# Side-chain edits in a minibinder against an Enterobacterales SH3 domain-containing protein

The target was an SH3 domain-containing protein from Enterobacterales, and the sequence used may be a single domain of it.

Target sequence: MIKKLLVLTLLFSSHVVANTDCRAIDEKAQEKATRFDSTDNGYTVTGKERSYFYTAPNEDCIKKQVFIIPGDKVNAYLDYNEYYYVMYFKKDGQQVEGWIKQEQLKPNDTGVAPK

Starting binder, 94 residues: GVEEIIRKLKEEKDPVKATLLADAFPHSLSDNKAIKEIARFMIEENEKNIEKLKALIEEAEKDPSVPEEKQDELRRKKRFLVILKKVFEDIVKQ

A model of the two together, with the target as the first chain:
């Protein structure tokens, strides 16, 4: 009496939950981003919420302890995937750079270079 | 004049801050030639600092005692100096 064993194993999804590789995303974004016109790259934080910096233009890449607040001013340098790569000068002369969501910024008609 | 501005830029120890200060100085000058001279100086300084950062990054990548946060800081500084150098190159082309 021969029993045929069905050898249909479950398709193992090798969907290992991949951790977001923020460094690789940032490197790709830096290469693909559109550059700003330096004469018109001033932005002001708008709305009522904190604006967090991201290490890459991706929701998973948030730096939860690094933020600016409404009324703060930045200069944008890169535009990619609804994020701007910006520079912020603190009042003590320290600087912070990183990605911020474009929806949290409004142009302020200034730039770092002369017009 | 331009010599005084360059001297002040050399006094700034943070190459990113120095580059941003140099980008701001042209607004106080009405002389397009002086603006371009400062921009050319800063292109050369950024090239030197980018090469230094490349070497530091290579050394840090080989040294297991260097924290990843430090390596990322160096990479961010290098990338940002590259961006700022392009700003000065655009100024020279005007």
């Amino acid at each position: 009496m021969i029993k045929k064993l069905l050898v249909l194993t479950l398709l193992f999804s090798s969907h290992v939950v991949a951790n977001t590789d923020c460094r690789a995303i940032d490197e790709k974004a830096q290469e693909k981003a559109t550059r700003f016109d330096s004469t018109d790259n001033g932005y002001t934080v708008t709305g009522k919420e904190r604006s967090y910096f991201y290490t890459a233009p991706n929701e998973d890449c948030i730096k939860k302890q690094v933020f600016i607040i409404p009324g703060d001013k930045v200069n944008a340098y890169l535009d990619y995937n609804e994020y701007y790569y910006v520079m912020y000068f603190k009042k003590d002369g320290q600087q912070v750079e990183g990605w911020i969501k474009q929806e949290q910024l409004k142009p302020n008609d200034t730039g770092v270079a002369p017009k | 004049g331009v010599e005084e501005i360059i001297r002040k830029l050399k006094e700034e120890k943070d190459p990113v801050k120095a580059t941003l200060l140099a980008d701001a100085f042209p607004h106080s000058l009405s002389d397009n030639k002086a603006i371009k001279e400062i921009a050319r100086f800063m292109i050369e300084e950024n090239e030197k600092n980018i090469e230094k950062l490349k070497a530091l990054i290579e050394e840090a990548e080989k040294d297991p005692s260097v924290p990843e946060e430090k390596q990322d800081e160096l990479r961010r500084k290098k990338r940002f100096l590259v961006i700022l150098k392009k700003v000065f190159e655009d100024i020279v082309k005007q």

The site centred on a largely nonpolar strand surface formed by target Y77, Y85, M87 and F89, next to a loop carrying V112, A113 and P114. Its edges were more polar, with target R23, D26 and Q30 in one region and R35, D37 and S38 in another. The binder met this site mainly through helix 4, while helix 2 reached the V112 loop.

The structures and binding effects described here, however plausible, were computed and not measured.

## L84→Y

The first variant, L84→Y in helix 4, had a far higher predicted affinity than the start and became the best design so far. Leucine had rested against target Y77. Tyrosine kept that packing, formed a hydrogen bond with Y77 and also reached target M87.

Nearby, binder I83 gained contact with target M87 and binder V87 with target V112, while binder L20, D23 and F80 lost some packing. The larger side chain probably filled the nonpolar centre of the site more completely.

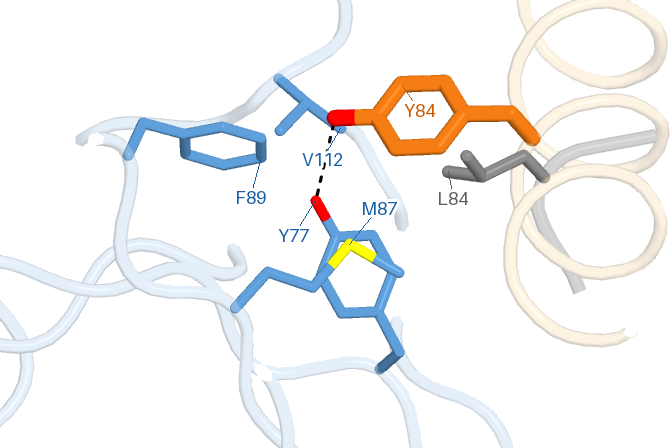
L84→Y is shown with target Y77, M87, F89 and V112, with the old side chain in gray, the new one in orange and target residues in blue. The close-ups each come from a single predicted structure, whose polar contacts are dashed; the discussion ignores those that don't recur across predictions.

## R79→L

With R79→L in helix 4, predicted affinity was far lower, and the edit was set aside. Arginine had formed a salt bridge with target D26 and lain against Q30 and Y85. Leucine cannot pair with a charge, but the variant could not be placed reliably on the target, so no contacts were available to explain the loss.

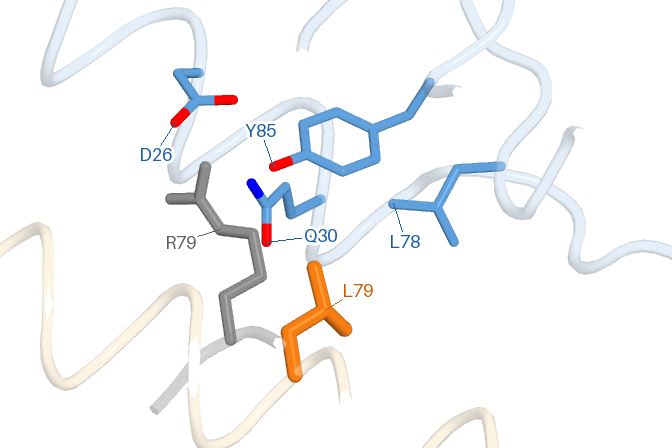
R79→L is shown beside target D26, Q30, L78 and Y85.

## D23→L and K86→F

Together, D23→L in helix 2 and K86→F in helix 4 gave a higher predicted affinity, and both were carried forward. Aspartate had only grazed target V112, whereas leucine settled against it. Phenylalanine lay along target R35 as lysine had, but without bringing a positive charge near the arginine.

Binder D90 lost its salt bridge with target R35 and gained a hydrogen bond to the backbone of target S38. Either new side chain could have suited its partner better, and their contributions were not separated.

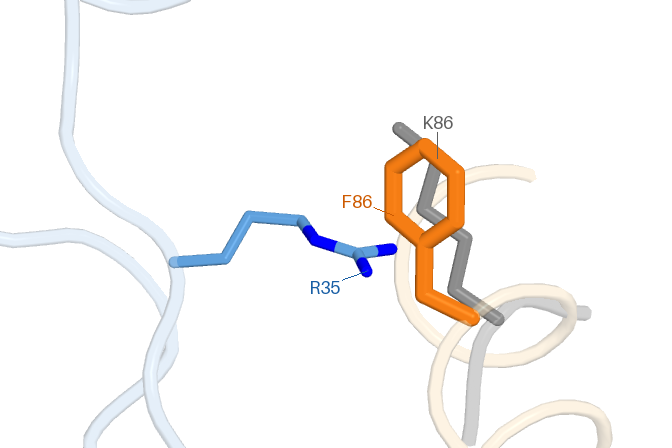
K86→F is shown next to target R35.

## D90→E

Predicted affinity was about the same after D90→E in helix 4, so aspartate stayed. Glutamate still touched and hydrogen-bonded to target S38, and its charge remained close to the negative target D37. The bond to the S38 backbone disappeared, while binder I35 gained contact with target P114. Lengthening the acid apparently offered no net benefit.

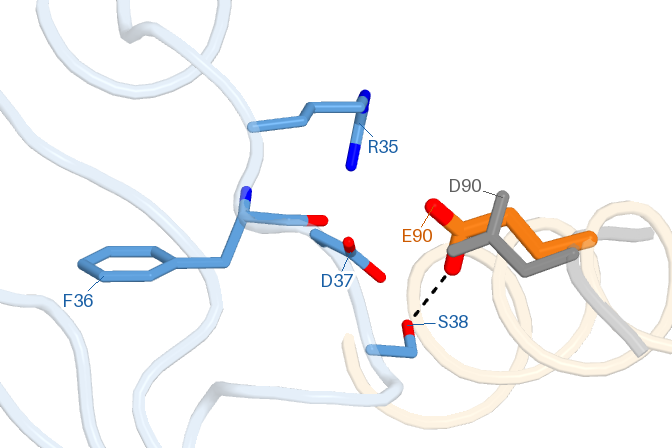
D90→E is shown with target R35, F36, D37 and S38.

## Y84→M

Y84→M left predicted affinity essentially unchanged and was not adopted. Methionine lay against target Y77 and M87, but lacked tyrosine's hydrogen bond to Y77 and its contact with target V112. This suggested that a nonpolar side chain able to span Y77 and M87 was enough, even without a ring.

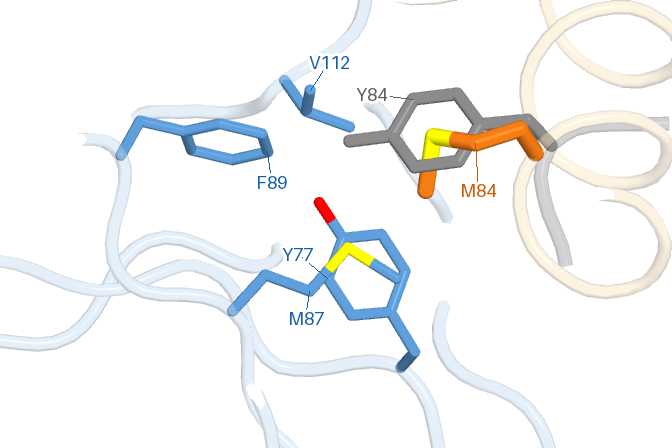
Y84→M is shown among target Y77, M87, F89 and V112.

## F80→G and I91→V

The variant combining F80→G and I91→V, both in helix 4, had a lower predicted affinity and was dropped. Phenylalanine had covered target M87 and isoleucine had met target A113 and P114, but the smaller replacements hardly reached those partners. Binder Y84 also lost its contacts with target Y77 and V112, bonding instead to target Q95.

Reduced packing was a likely cause, and glycine may also have loosened the helix. Neither edit was tested alone.

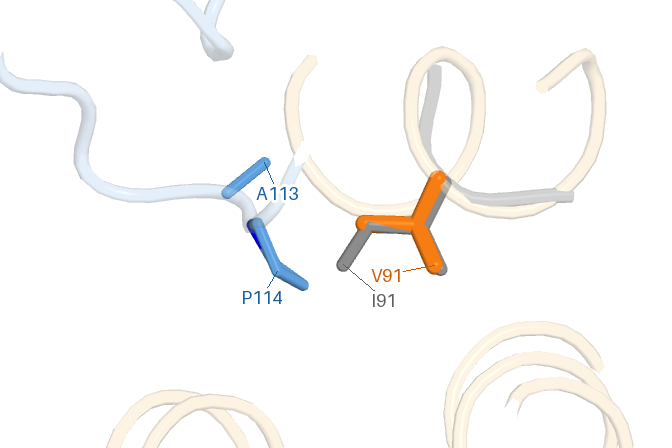
I91→V is shown beside target A113 and P114.

## P26→I

Predicted affinity was higher with P26→I in helix 2, and this variant became the best design so far. Both proline and isoleucine sat against target P114, but after the edit the neighbouring binder H27 did so too. Isoleucine has the backbone amide hydrogen that proline lacks, so it may have steadied the helix and let it fit the target loop more closely.

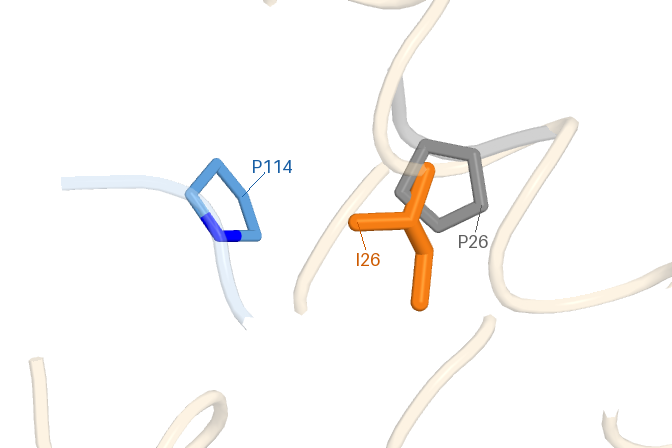
P26→I is shown next to target P114.

## I83→V and F86→E

Pairing I83→V with F86→E in helix 4 lowered predicted affinity, and neither edit was kept. Valine held on to target Y77 and M87 but lost isoleucine's contact with Y85. Glutamate stayed against target R35 and added a salt bridge, while binder D90 lost its bond to the backbone of target S38.

An exposed charge pair often gains little because water competes for both partners. Here it may have failed to offset reduced nonpolar contact, though the cost could not be assigned to either edit.

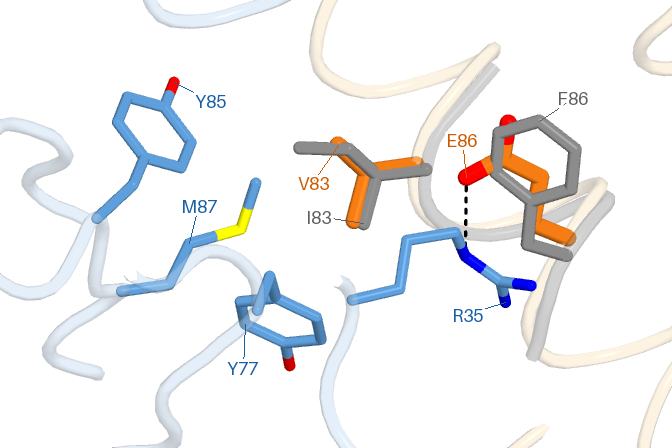
I83→V and F86→E are shown with target R35, Y77, Y85 and M87.

## Y84→N

Y84→N gave a lower predicted affinity, so tyrosine remained. Where the ring had touched target Y77, M87 and V112, asparagine only brushed M87. Binder H27 also lost contact with target P114. Asparagine was probably too short and too polar for a space that tyrosine and methionine could span.

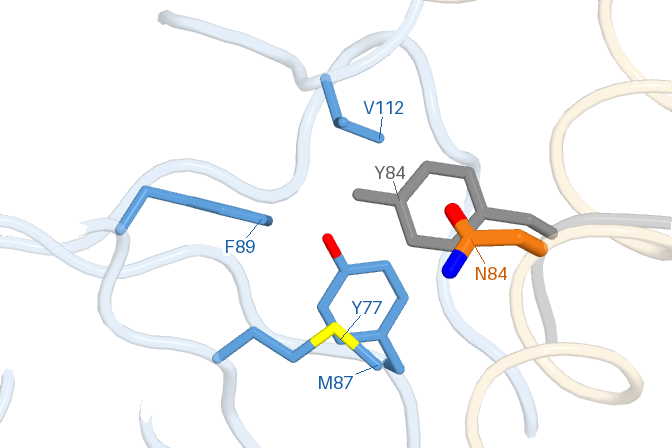
Y84→N is shown with target Y77, M87, F89 and V112.

## D90→H

The D90→H variant came out lower in predicted affinity and was not carried forward. Histidine replaced the like-charge approach to target D37 with a hydrogen bond, which would ordinarily look favourable. However, although it still touched target S38, it lost aspartate's hydrogen bonding there, including to the backbone. That bonding seemed to matter more than relief of the repulsion.

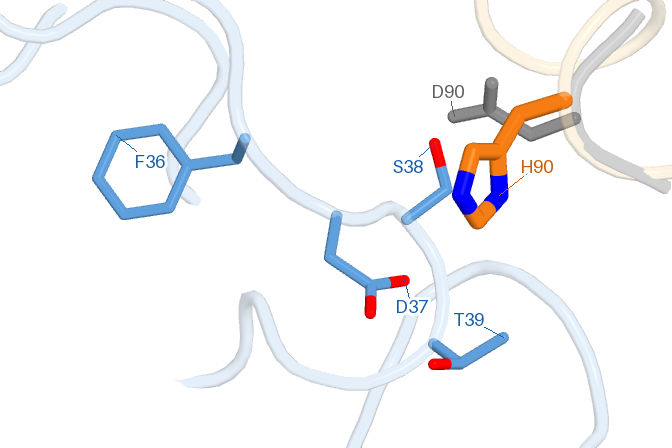
D90→H is shown beside target F36, D37, S38 and T39.

## Y84→F

With Y84→F, predicted affinity held about level, and the best design so far kept its tyrosine. Phenylalanine preserved the packing against target Y77, M87 and V112 without the hydrogen bond to Y77. Elsewhere, binder R79 gained a hydrogen bond to target Y85. As with methionine, the result implied that nonpolar reach mattered at position 84 and the hydroxyl was dispensable.

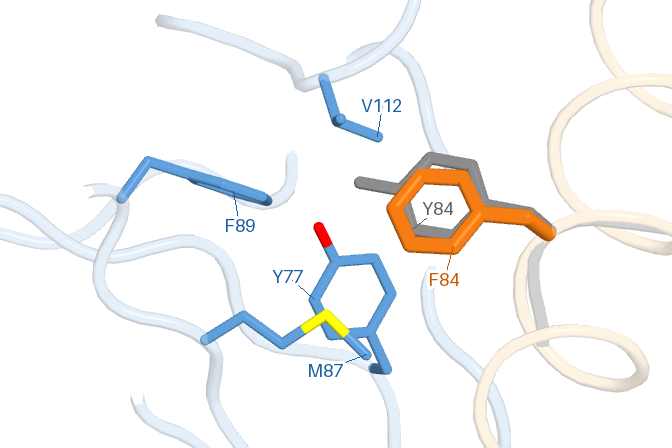
Y84→F is shown among target Y77, M87, F89 and V112.

## H27→N and Y84→F

Combining H27→N in helix 2 with Y84→F made no appreciable difference to predicted affinity, and the pair was not adopted. Asparagine retained histidine's hydrogen bond to the backbone of target V112 but gave up the contact with P114. Phenylalanine packed as it had on its own. Position 27 therefore appeared to tolerate a smaller side chain that could still bond to the loop.

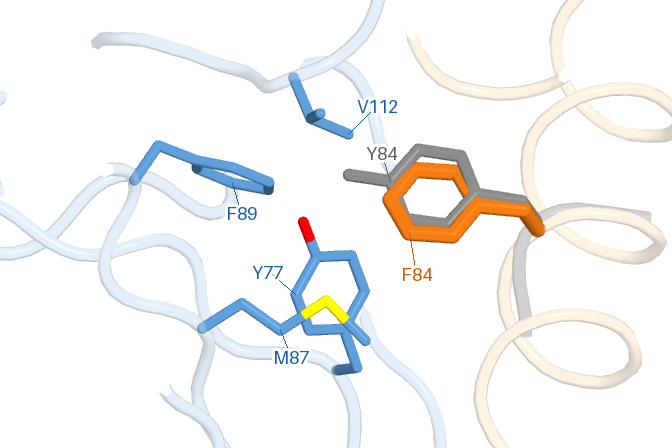
Y84→F, from the paired variant, is shown with target Y77, M87, F89 and V112.

## R75→Q and V87→W

Predicted affinity was far lower when R75→Q and V87→W were made in helix 4, and both were discarded. Binder R75 had been near the like-charged target R23, and V87 had nestled among target S38, Y77 and V112.

No dependable arrangement of the complex emerged for this variant. Tryptophan may have been too bulky for valine's space, but an effect of the glutamine could not be excluded.

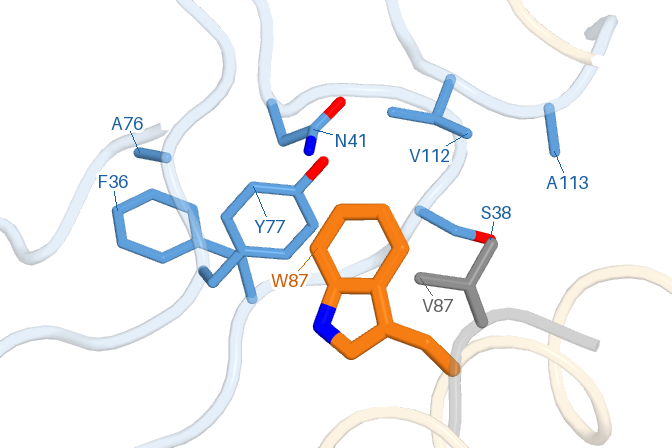
V87→W is shown with target F36, S38, N41, A76, Y77, V112 and A113.

## R79→F and D90→H

R79→F with D90→H produced a much lower predicted affinity, leaving the best design so far unchanged. Phenylalanine lost the salt bridge to target D26, although it lay against Q30, L78 and Y85. Histidine scarcely reached target D37 and S38, and binder H27 came away from target P114.

D90→H had already been unfavourable alone. The larger drop suggested a further cost from the phenylalanine or from the combination.

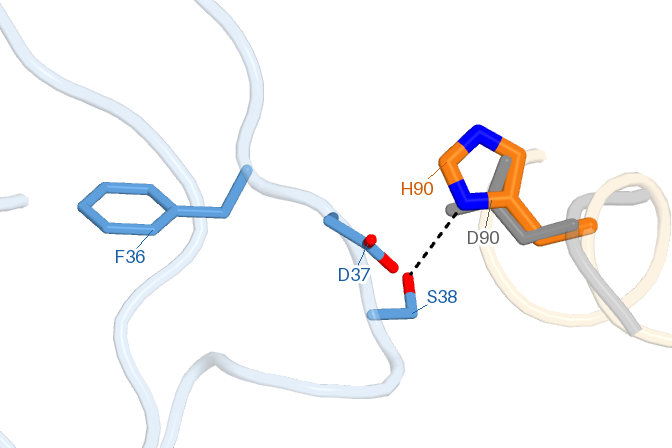
D90→H is shown next to target F36, D37 and S38.

## R79→L and Y84→F

The variant carrying R79→L and Y84→F had a higher predicted affinity and became the best design so far. Leucine kept arginine's packing against target Q30 and Y85 without the salt bridge to D26. Phenylalanine kept tyrosine's packing against target Y77, M87 and V112 without the hydrogen bond.

These contacts did not explain the gain. Y84→F alone had been neutral, and R79→L had been very unfavourable in an earlier binder that lacked L23, I26 and F86. Leucine's effect therefore seemed to depend on F84, on those intervening edits, or on both.

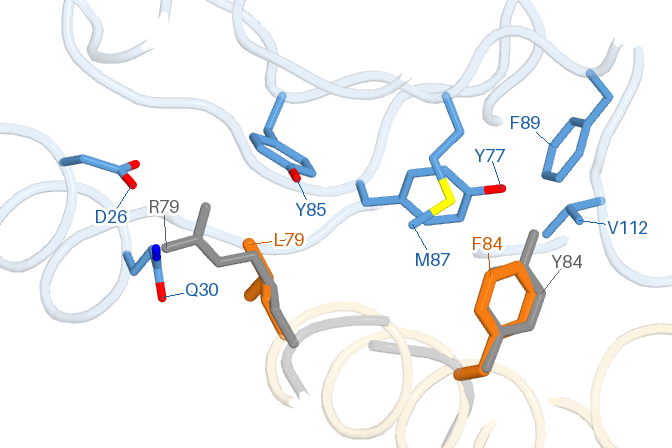
R79→L and Y84→F are shown with target D26, Q30, Y77, Y85, M87, F89 and V112.

## V16→T and R76→W

After V16→T in helix 2 and R76→W in helix 4, predicted affinity was lower, and neither edit was retained. Valine had made glancing contact with target Q95, and threonine had no lasting partner. Arginine had only skimmed target E97, whereas tryptophan lay against both Q95 and E97.

The added contact did not account for the decline. Covering polar target groups with a large ring may have been costly, or threonine may have suited the binder's helix less well.

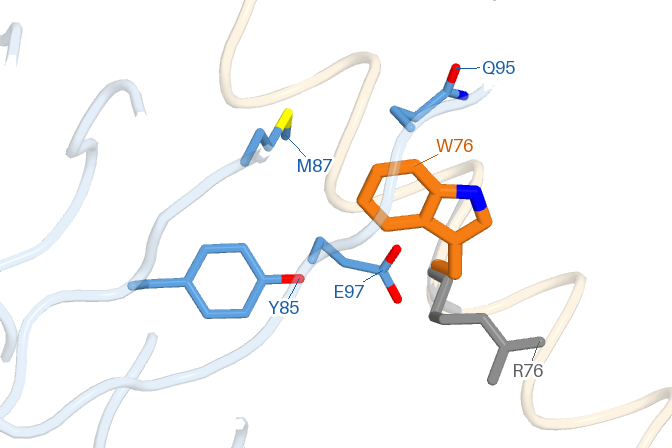
R76→W is shown beside target Y85, M87, Q95 and E97.

## R75→N and E89→H

R75→N and E89→H, both in helix 4, left predicted affinity far lower and were not kept. Arginine had rested against target R23 despite their like charges, and asparagine made no stable contact. Binder position 89 had no steady target partner before or after.

The binder also shifted on the site. Its I26 and H27 left the target's V112–P114 loop, and helix 2 instead met target M87 and F89. Losing the loop plausibly contributed, but the contacts did not reveal which edit caused the movement.

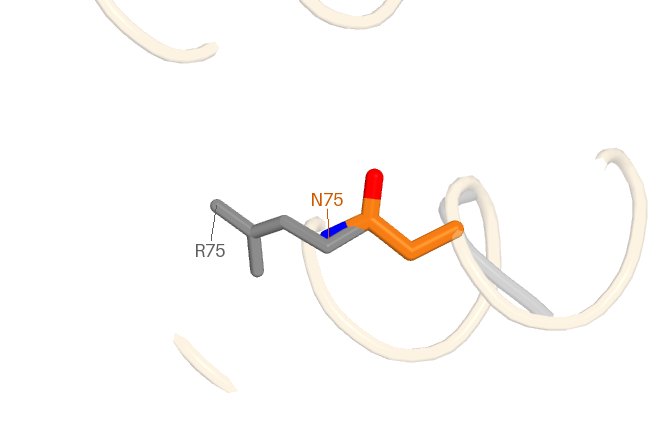
R75→N is shown with the old binder laid onto the new pose, with no target residue close enough to be drawn.

## The overall best design

The best design was the variant that added R79→L and Y84→F. Relative to the start it carried D23→L, P26→I, R79→L, L84→F and K86→F. Its predicted affinity was far higher than the start's, and its interface was modelled with confidence.

Final sequence: GVEEIIRKLKEEKDPVKATLLALAFIHSLSDNKAIKEIARFMIEENEKNIEKLKALIEEAEKDPSVPEEKQDELRRKKLFLVIFKFVFEDIVKQ

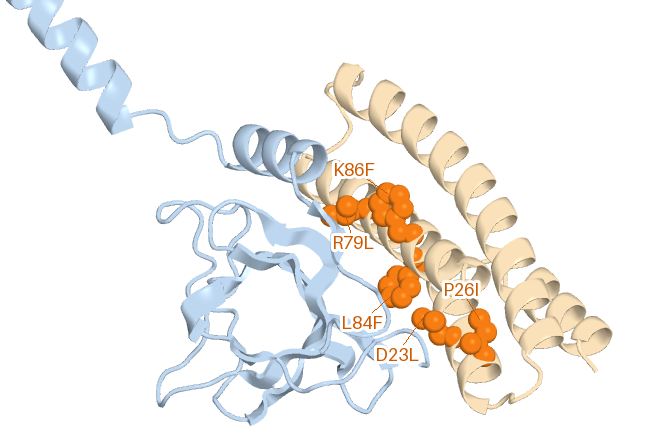
The whole final complex is shown with the target in pale blue, the binder in pale orange and the side chains that differ from the start as orange spheres.

## What this target wants from a binder

The predictions favoured a nonpolar face on helix 4, with binder F80, I83, F84 and V87 covering target Y77, Y85, M87 and V112. Position 84 gave the clearest pattern: phenylalanine, tyrosine and methionine spanned target Y77 and M87 and fared alike, while leucine and asparagine did less well. At binder position 79, leucine could replace the salt-bridging arginine, but was favoured only in the later design alongside F84.

At the edges, the predictions preferred an acid at binder position 90 that hydrogen-bonded to target S38. On helix 2, they favoured isoleucine at 26 against target P114 and accepted histidine or asparagine at 27, bonded to the backbone of target V112. Binder L23 and F86 were favoured as a pair, with the ring lying along target R35.

The single edits to avoid, by these predictions, were asparagine at binder position 84 and histidine at 90. Paired edits also argued, less directly, against shrinking binder F80, I83 or I91, placing tryptophan at 76 or 87, and replacing R75 despite its like-charged neighbour. A new salt bridge or hydrogen bond did not reliably raise predicted affinity when existing contacts were given up along with it.